Nanobody design against a cobalamin B12-binding domain-containing protein

The target is a cobalamin B12-binding domain-containing protein from the Terrabacteria group.

Target sequence: MVSLNKKNRVLITKIGLDSHVRGAKLVAKALRDAGMEVVYLGSFQSPESIVEASLQEDVDVIGISCHCGEHLTLVPLVLDLLRQRNIEDIPVIVGGVIPREDVPDLKSKGIAEVFLTGAHLDDIVEYIDQLCALKG

Starting nanobody, numbered sequentially along the chain: QVQLVESGGGLVQPRGSLRLSCAASGFSSSIIRMSWYRQAPGKEREMVSTIEALTDTTNYSDSVKGRFTISRDNAKNTVYLHMNSLKPEDTAVYYCNALFGRRLPWGQGTQVTVSS

Co-folded model of the target and the binder:
Amino acid sequence: MVSLNKKNRVLITKIGLDSHVRGAKLVAKALRDAGMEVVYLGSFQSPESIVEASLQEDVDVIGISCHCGEHLTLVPLVLDLLRQRNIEDIPVIVGGVIPREDVPDLKSKGIAEVFLTGAHLDDIVEYIDQLCALKG
Amino acid sequence: QVQLVESGGGLVQPRGSLRLSCAASGFSSSIIRMSWYRQAPGKEREMVSTIEALTDTTNYSDSVKGRFTISRDNAKNTVYLHMNSLKPEDTAVYYCNALFGRRLPWGQGTQVTVSS
Repeated sequence: MVSLNKKNRVLITKIGLDSHVRGAKLVAKALRDAGMEVVYLGSFQSPESIVEASLQEDVDVIGISCHCGEHLTLVPLVLDLLRQRNIEDIPVIVGGVIPREDVPDLKSKGIAEVFLTGAHLDDIVEYIDQLCALKG
Repeated sequence: QVQLVESGGGLVQPRGSLRLSCAASGFSSSIIRMSWYRQAPGKEREMVSTIEALTDTTNYSDSVKGRFTISRDNAKNTVYLHMNSLKPEDTAVYYCNALFGRRLPWGQGTQVTVSS
């Protein structure tokens, strides 16, 4: 299909003042090993910088790692900014230290999947690969 | 442009059964999740059941677990809610929604009324 010349490109980032980067780095490496192109932003990203990078790099999926409750406030801000910019086709996943009771609320707001502590890297990679395949 | 059309609602006696359908059309990307919600008069809309398209994982609220079953027909982009052992407390407008990328379109709803 001629329109599919672009490689699958996944943005992986932390958000807010959270400096816990090891999990996000492992996911980024696993995605690269699986043949995906990864834009890794690291720590100290604002909702605005994540949305801008997503547009500039034309990413297919946004992955946000949260360890300190950022999923309650900052992740919704990312979703709001994406909507304001009319970016409606890029799925967002969330991972990290997320209380199980917060997962339904995240999904009701349009998060495609939440990966909790202990999720296997292979499962995360497979899900993201399948998610990218849904984008025709 | 995306349309979700619910059907199958109606009036039913307690302990009766109904099957709701929700057909999705007009979308440009594949469905990630399809869900049923319900809203009783004066209450907030609440999740009833979800099905994840990529994993076929289903989830149910505690109030319907064991009585309701969600399923889907991938060929028709249709999701079903089989409702058994219905109670007056299940009376509500039932809404379907679906996740496409980040979009969460809603159907217009179908009324389910369980007589007292």

Nothing here has been measured at the bench: the structures and all effects on binding are computed predictions.

1. The first step changes the nanobody's R to Q at position 33 and R to Y at position 103. R33, in CDR1, lies against target K107 despite their like charges and hydrogen-bonds to the backbone of target I111 and A112. R103, in CDR3, rests on target E88 and forms a salt bridge with D89. The result is a large predicted loss, with no reliable placement of the nanobody. One or both arginines probably help anchor it.

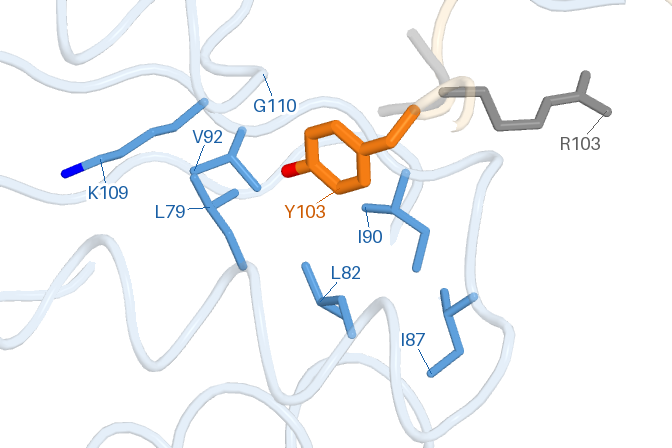
R to Y at position 103, near target L79, L82, I87 and I90, with the old side chain gray, the new one orange and target residues blue. Throughout, dashed lines are the polar contacts of just the one model drawn; a bond that most other predictions lack is treated as absent in the text.

2. Next come I to F at position 32 and F to K at position 100. I32 sits against target A112 and L131, while F100 only grazes target E88. The predicted effect is strongly negative, and the binding mode becomes uncertain. A phenyl ring may fit poorly where isoleucine sits, though the lysine could also contribute.

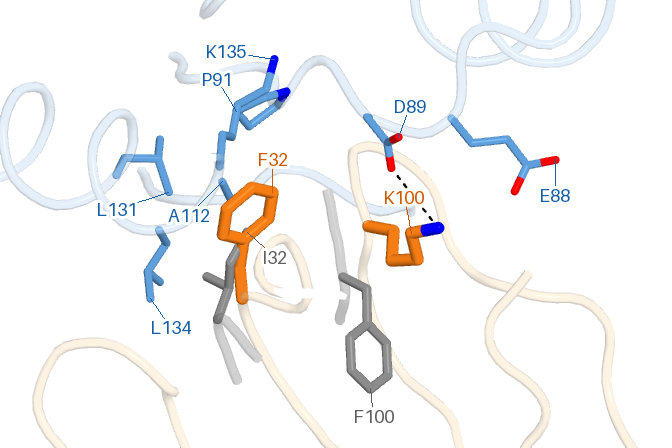
I to F at position 32 and F to K at position 100, with target E88, A112 and L131.

3. In CDR1, S to Y at position 30 accompanies I to V at position 31. Both original residues touch target L134, I31 only faintly. The prediction hardly moves, so the baseline stays. Y30 reaches target L134 and K135 and hydrogen-bonds to the D89 backbone, while binder R102 loses contact with target V92. These differences may offset each other.

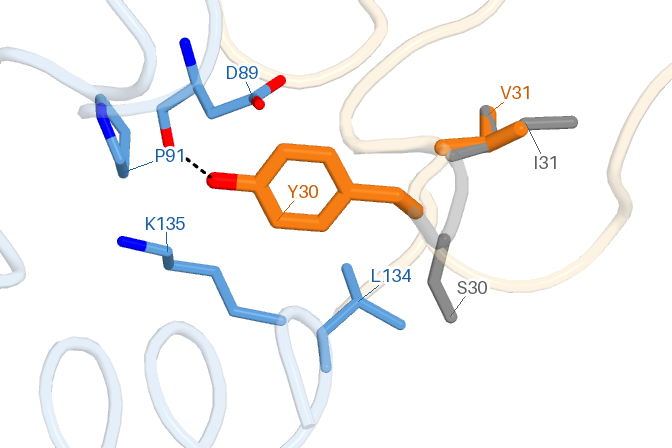
S to Y at position 30 and I to V at position 31, with target D89, L134 and K135.

4. In CDR3, the changes are R to D at position 102 and L to Q at position 104. R102 lies along target L82, E88, I90 and V92, hydrogen-bonding to the backbone of L79, I87 and E88. L104 covers target K109 and G110. The pair is predicted to destabilize the complex severely, leaving no dependable pose. A short, charged aspartate plausibly suits neither the hydrophobic residues nor the nearby E88.

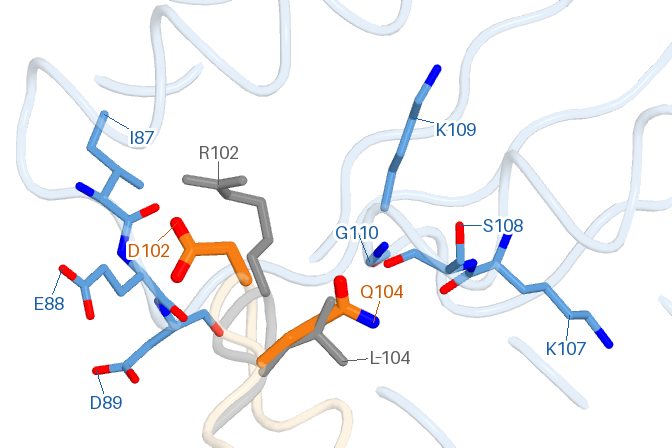
R to D at position 102 and L to Q at position 104, overlaid on the baseline pose beside target E88, K109 and G110.

5. This step combines R to F at position 33 with R to K at position 102. Both arginines bond to target backbone, the first at I111 and A112, the second around I87. A large predicted loss follows, without a trustworthy structure. Phenylalanine cannot donate side-chain hydrogen bonds, and keeping a positive charge at 102 is evidently not enough to preserve this complex.

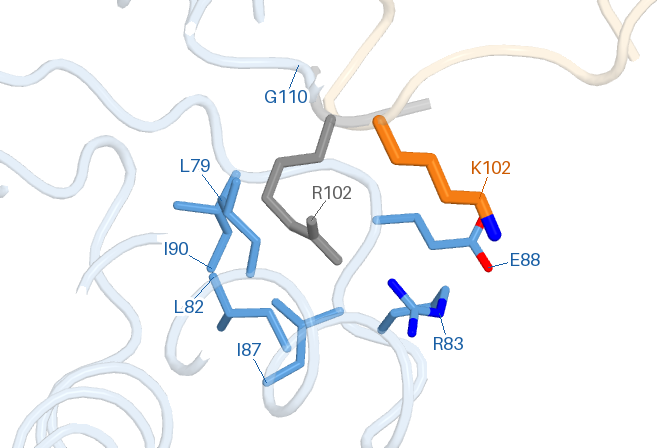
R to K at position 102, overlaid on the baseline pose beside target L79, L82, I87 and E88.

6. Here L goes to Y at position 54 and L to I at position 99. L54, in CDR2, nestles against target helix residues Y127, Q130, L131 and L134, while L99 touches target G110 and A112. The predicted effect is sharply negative, and no clear pose emerges. Tyrosine may be too bulky for the helix face, or the altered branching at 99 may fit badly.

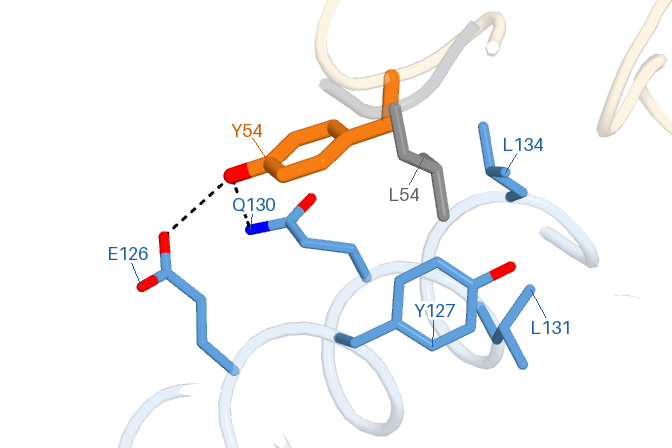
L to Y at position 54, with target Y127, Q130, L131 and L134.

7. S to P at position 30 is paired with G to A at position 101. S30 contacts target L134, and G101 skims target E88, D89, P91 and G110. Predicted binding is essentially unchanged, and the pair is set aside. P30 keeps the L134 contact and A101 settles against target D89, apparently adding little.

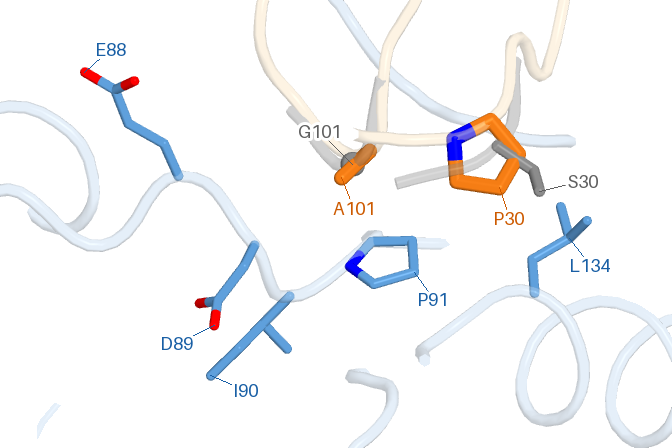
S to P at position 30 and G to A at position 101, with target D89, P91 and L134.

8. G to A at position 101 returns, now with L to I at position 54. The glycine lightly touches the target loop around D89, and the leucine meets target Y127, Q130, L131 and L134. This gives a predicted gain, and both changes enter the baseline. I54 keeps the same partners, and A101 again meets D89. Step 7 hints that isoleucine's shape on the helix makes the difference, but neither change is tested alone.

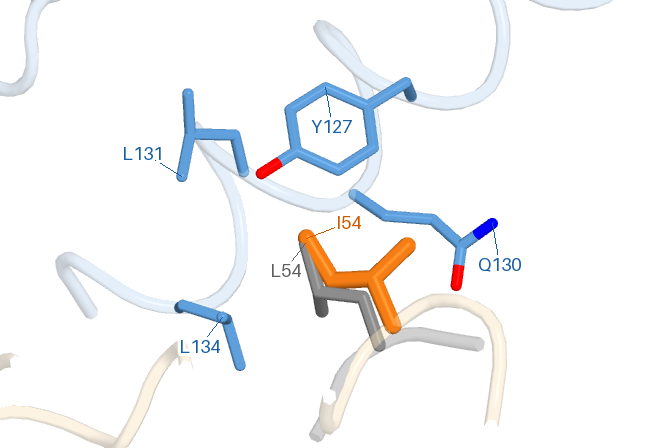
L to I at position 54, with target Y127, Q130, L131 and L134.

9. On that baseline come S to P at position 30, beside target L134, and R to I at position 33, where arginine engages target K107, I111 and A112. Together they are predicted to destabilize the complex greatly, and the nanobody cannot be placed with confidence. Since proline is tolerated in step 7, the likelier cause is losing the arginine's bonds to target backbone.

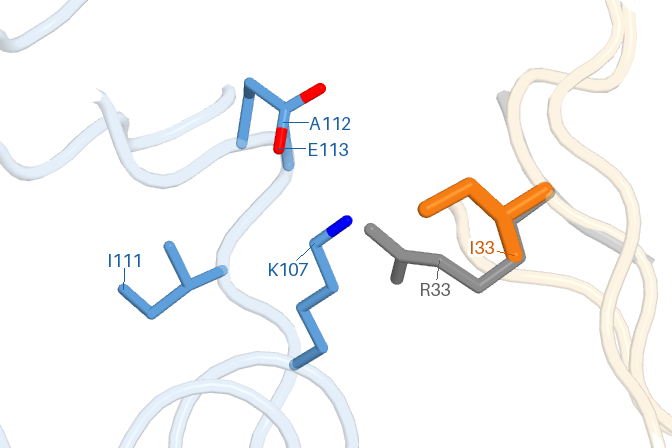
R to I at position 33, overlaid on the baseline pose beside target K107, I111 and A112.

10. The changes are S to A at position 29 and R to I at position 102. S29 has no lasting contact. R102 now rests on target L82, I90 and V92 and bonds to the backbone of I87, E88 and I90. The predicted effect is strongly positive, and both changes are carried forward. I102 fits against target L79, L82, E88 and V92, and its backbone hydrogen-bonds to target R83. Binder A101 gains contact with target I90 and P91, while A29 merely brushes target L134. Most likely, a compact nonpolar side chain suits the largely hydrophobic patch facing 102 better than a charged one does, although A29 may contribute.

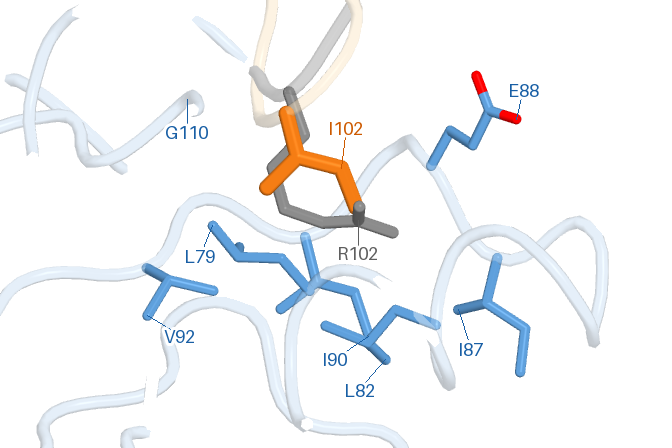
R to I at position 102, with target L79, L82, E88 and V92.

11. I to H at position 32 comes with R to W at position 103. I32 touches target A112 and L131, and R103 now forms its salt bridge with target E88. The predicted loss is large. H32 keeps L131 but loses A112. W103 spreads over target R83, N86, I87 and E88 and bonds to the I87 backbone, while binder I102 trades packing on target V92 for R83. The new contacts seemingly cannot repay the lost salt bridge and hydrophobic fit.

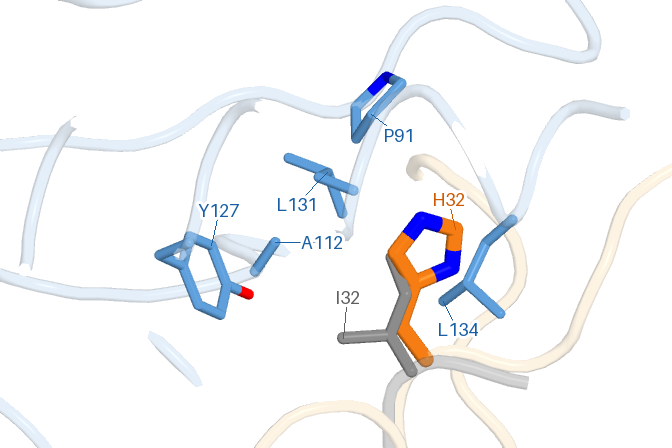
I to H at position 32, with target A112, Y127 and L131.

12. Next are S to T at position 28, which has no stable partner, and L to Q at position 104, over target K109 and G110. The predicted effect is neutral, and the baseline stands. T28 stays free, Q104 hydrogen-bonds to target R83 and the S108 backbone, and binder I102 adds a main-chain bond to target E88. This tolerance of glutamine points to aspartate as the problem in step 4, albeit on a different baseline.

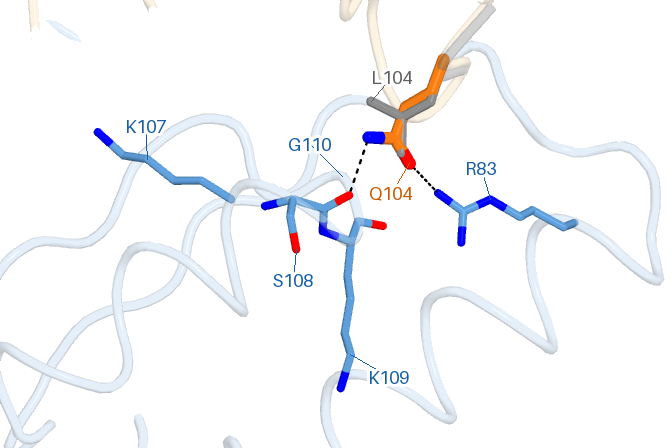
L to Q at position 104, with target R83, S108, K109 and G110.

13. S to T at position 28, off the interface, is now joined by S to P at position 30, where serine only grazes target L134. There is no clear predicted gain or loss, and neither is kept. P30 leans on target L134 and K135, but contact at this edge appears to be worth little.

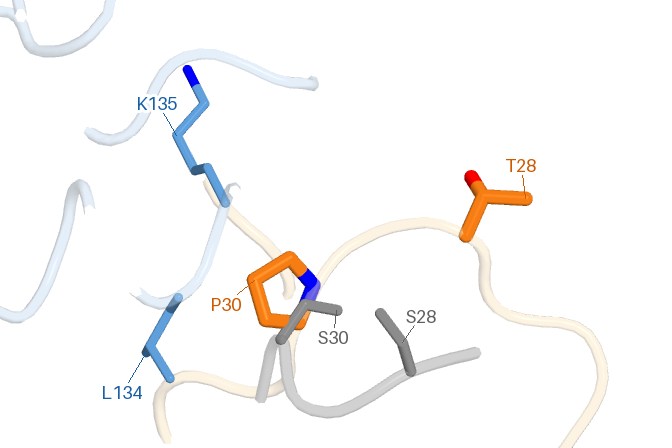
S to T at position 28 and S to P at position 30, with target L134 and K135.

14. S to P at position 30 is tried with F to I at position 100. The old residues just brush target L134 and E88, respectively. Predicted binding stays level, so the baseline is retained. P30 again meets target L134 and K135, and I100 remains marginal, suggesting that the aromatic ring is dispensable.

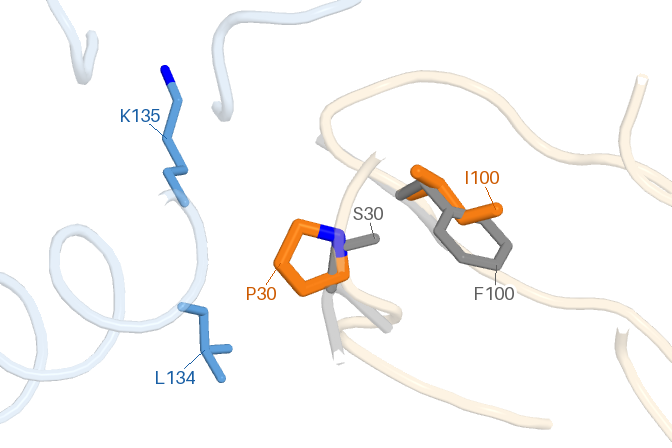
S to P at position 30 and F to I at position 100, with target L134 and K135.

15. This step makes S to T at position 28 and D to G at position 56, neither of which steadily touches the target. The complex is predicted to be about as stable as before, and the changes are dropped. The new residues also lack lasting contacts, which probably explains the indifference.

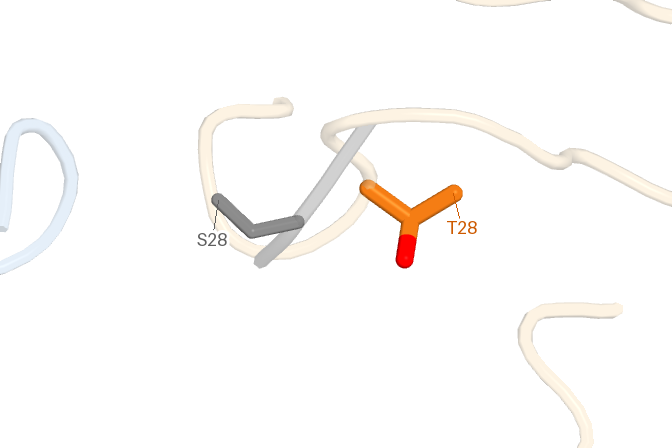
S to T at position 28, with no target residue close enough to draw.

16. In CDR2, T goes to D at position 57 and T to I at position 58, both without regular target partners. The predicted effect is negligible, and the baseline holds. Neither new residue engages the target. Elsewhere, binder T55 picks up target Y127 and binder R103 loses its salt bridge to target E88, perhaps an even trade.

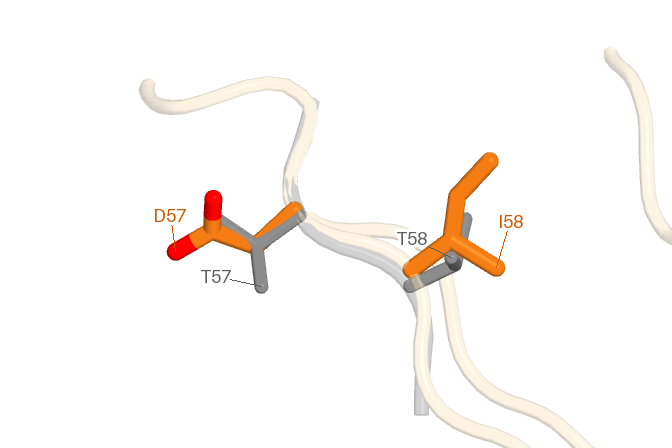
T to D at position 57 and T to I at position 58, with no target residue close enough to draw.

17. S to P at position 30, lightly touching target L134, is combined with R to N at position 33, which contacts target K107 and the I111 and A112 backbone. The outcome is a heavy predicted loss. P30 meets target L134 and K135, as in the neutral steps 13 and 14, but N33 holds on to nothing. Asparagine can donate hydrogen bonds, yet is probably too short to deliver them here.

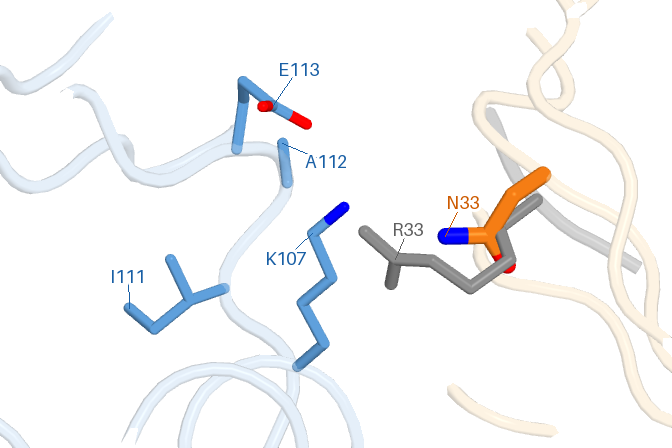
R to N at position 33, with target K107, I111 and A112.

18. R to F at position 33 is paired with E to W at position 52. R33 bonds to target backbone beside K107, while E52 forms a salt bridge with that lysine and lies near the like-charged target E113. The predicted effect is strongly negative, with no reliable pose. Aromatic replacements presumably dismantle this polar network, though the share due to position 52 is unknown.

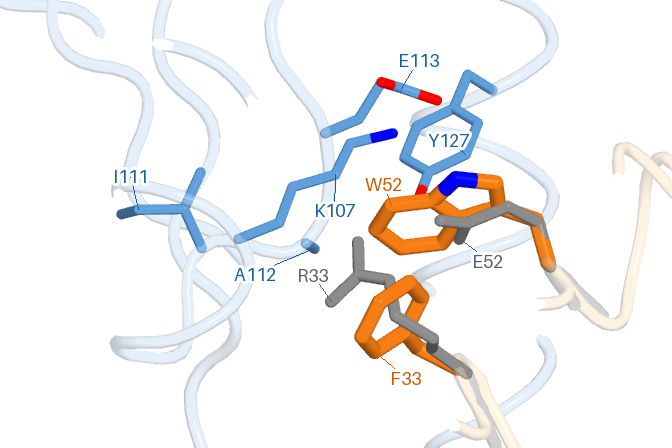
R to F at position 33 and E to W at position 52, overlaid on the baseline pose beside target K107, I111, A112 and E113.

The best design is the baseline from step 10, carrying A29, I54, A101 and I102. Its interface is confidently modelled, with a large predicted gain over the start.

Final nanobody: QVQLVESGGGLVQPRGSLRLSCAASGFSASIIRMSWYRQAPGKEREMVSTIEAITDTTNYSDSVKGRFTISRDNAKNTVYLHMNSLKPEDTAVYYCNALFAIRLPWGQGTQVTVSS

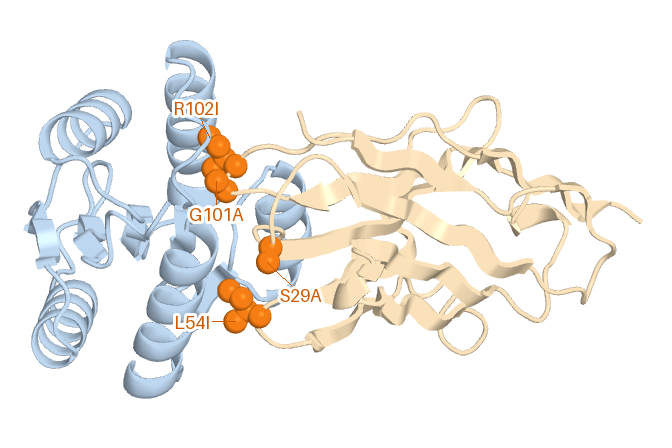
The whole final complex, with the target pale blue, the binder pale orange and side chains that differ from the start as orange spheres.

Against this target, the predictions favor compact aliphatic side chains on the hydrophobic surfaces: binder I102 against target L79, L82 and V92, I54 on the target helix from Y127 to L134, and I32 against target A112 and L131. A small alanine at 101 fits the target loop from D89 to P91. They also favor keeping R33, whose long side chain reaches target backbone, and the salt bridges from binder E52 to target K107 and binder R103 to target E88, though the evidence for those bridges is weaker.

Binder position 104 accepts leucine or glutamine, and the changes tried at 28, 30, 31 and 56 to 58 appear to offer little. The clearest thing to avoid is replacing R33, since every variant lacking it shows a large predicted loss. Rings at 32, 52, 54 or 103 and charge at 102 also look unfavorable, with the caution that each was changed alongside another position.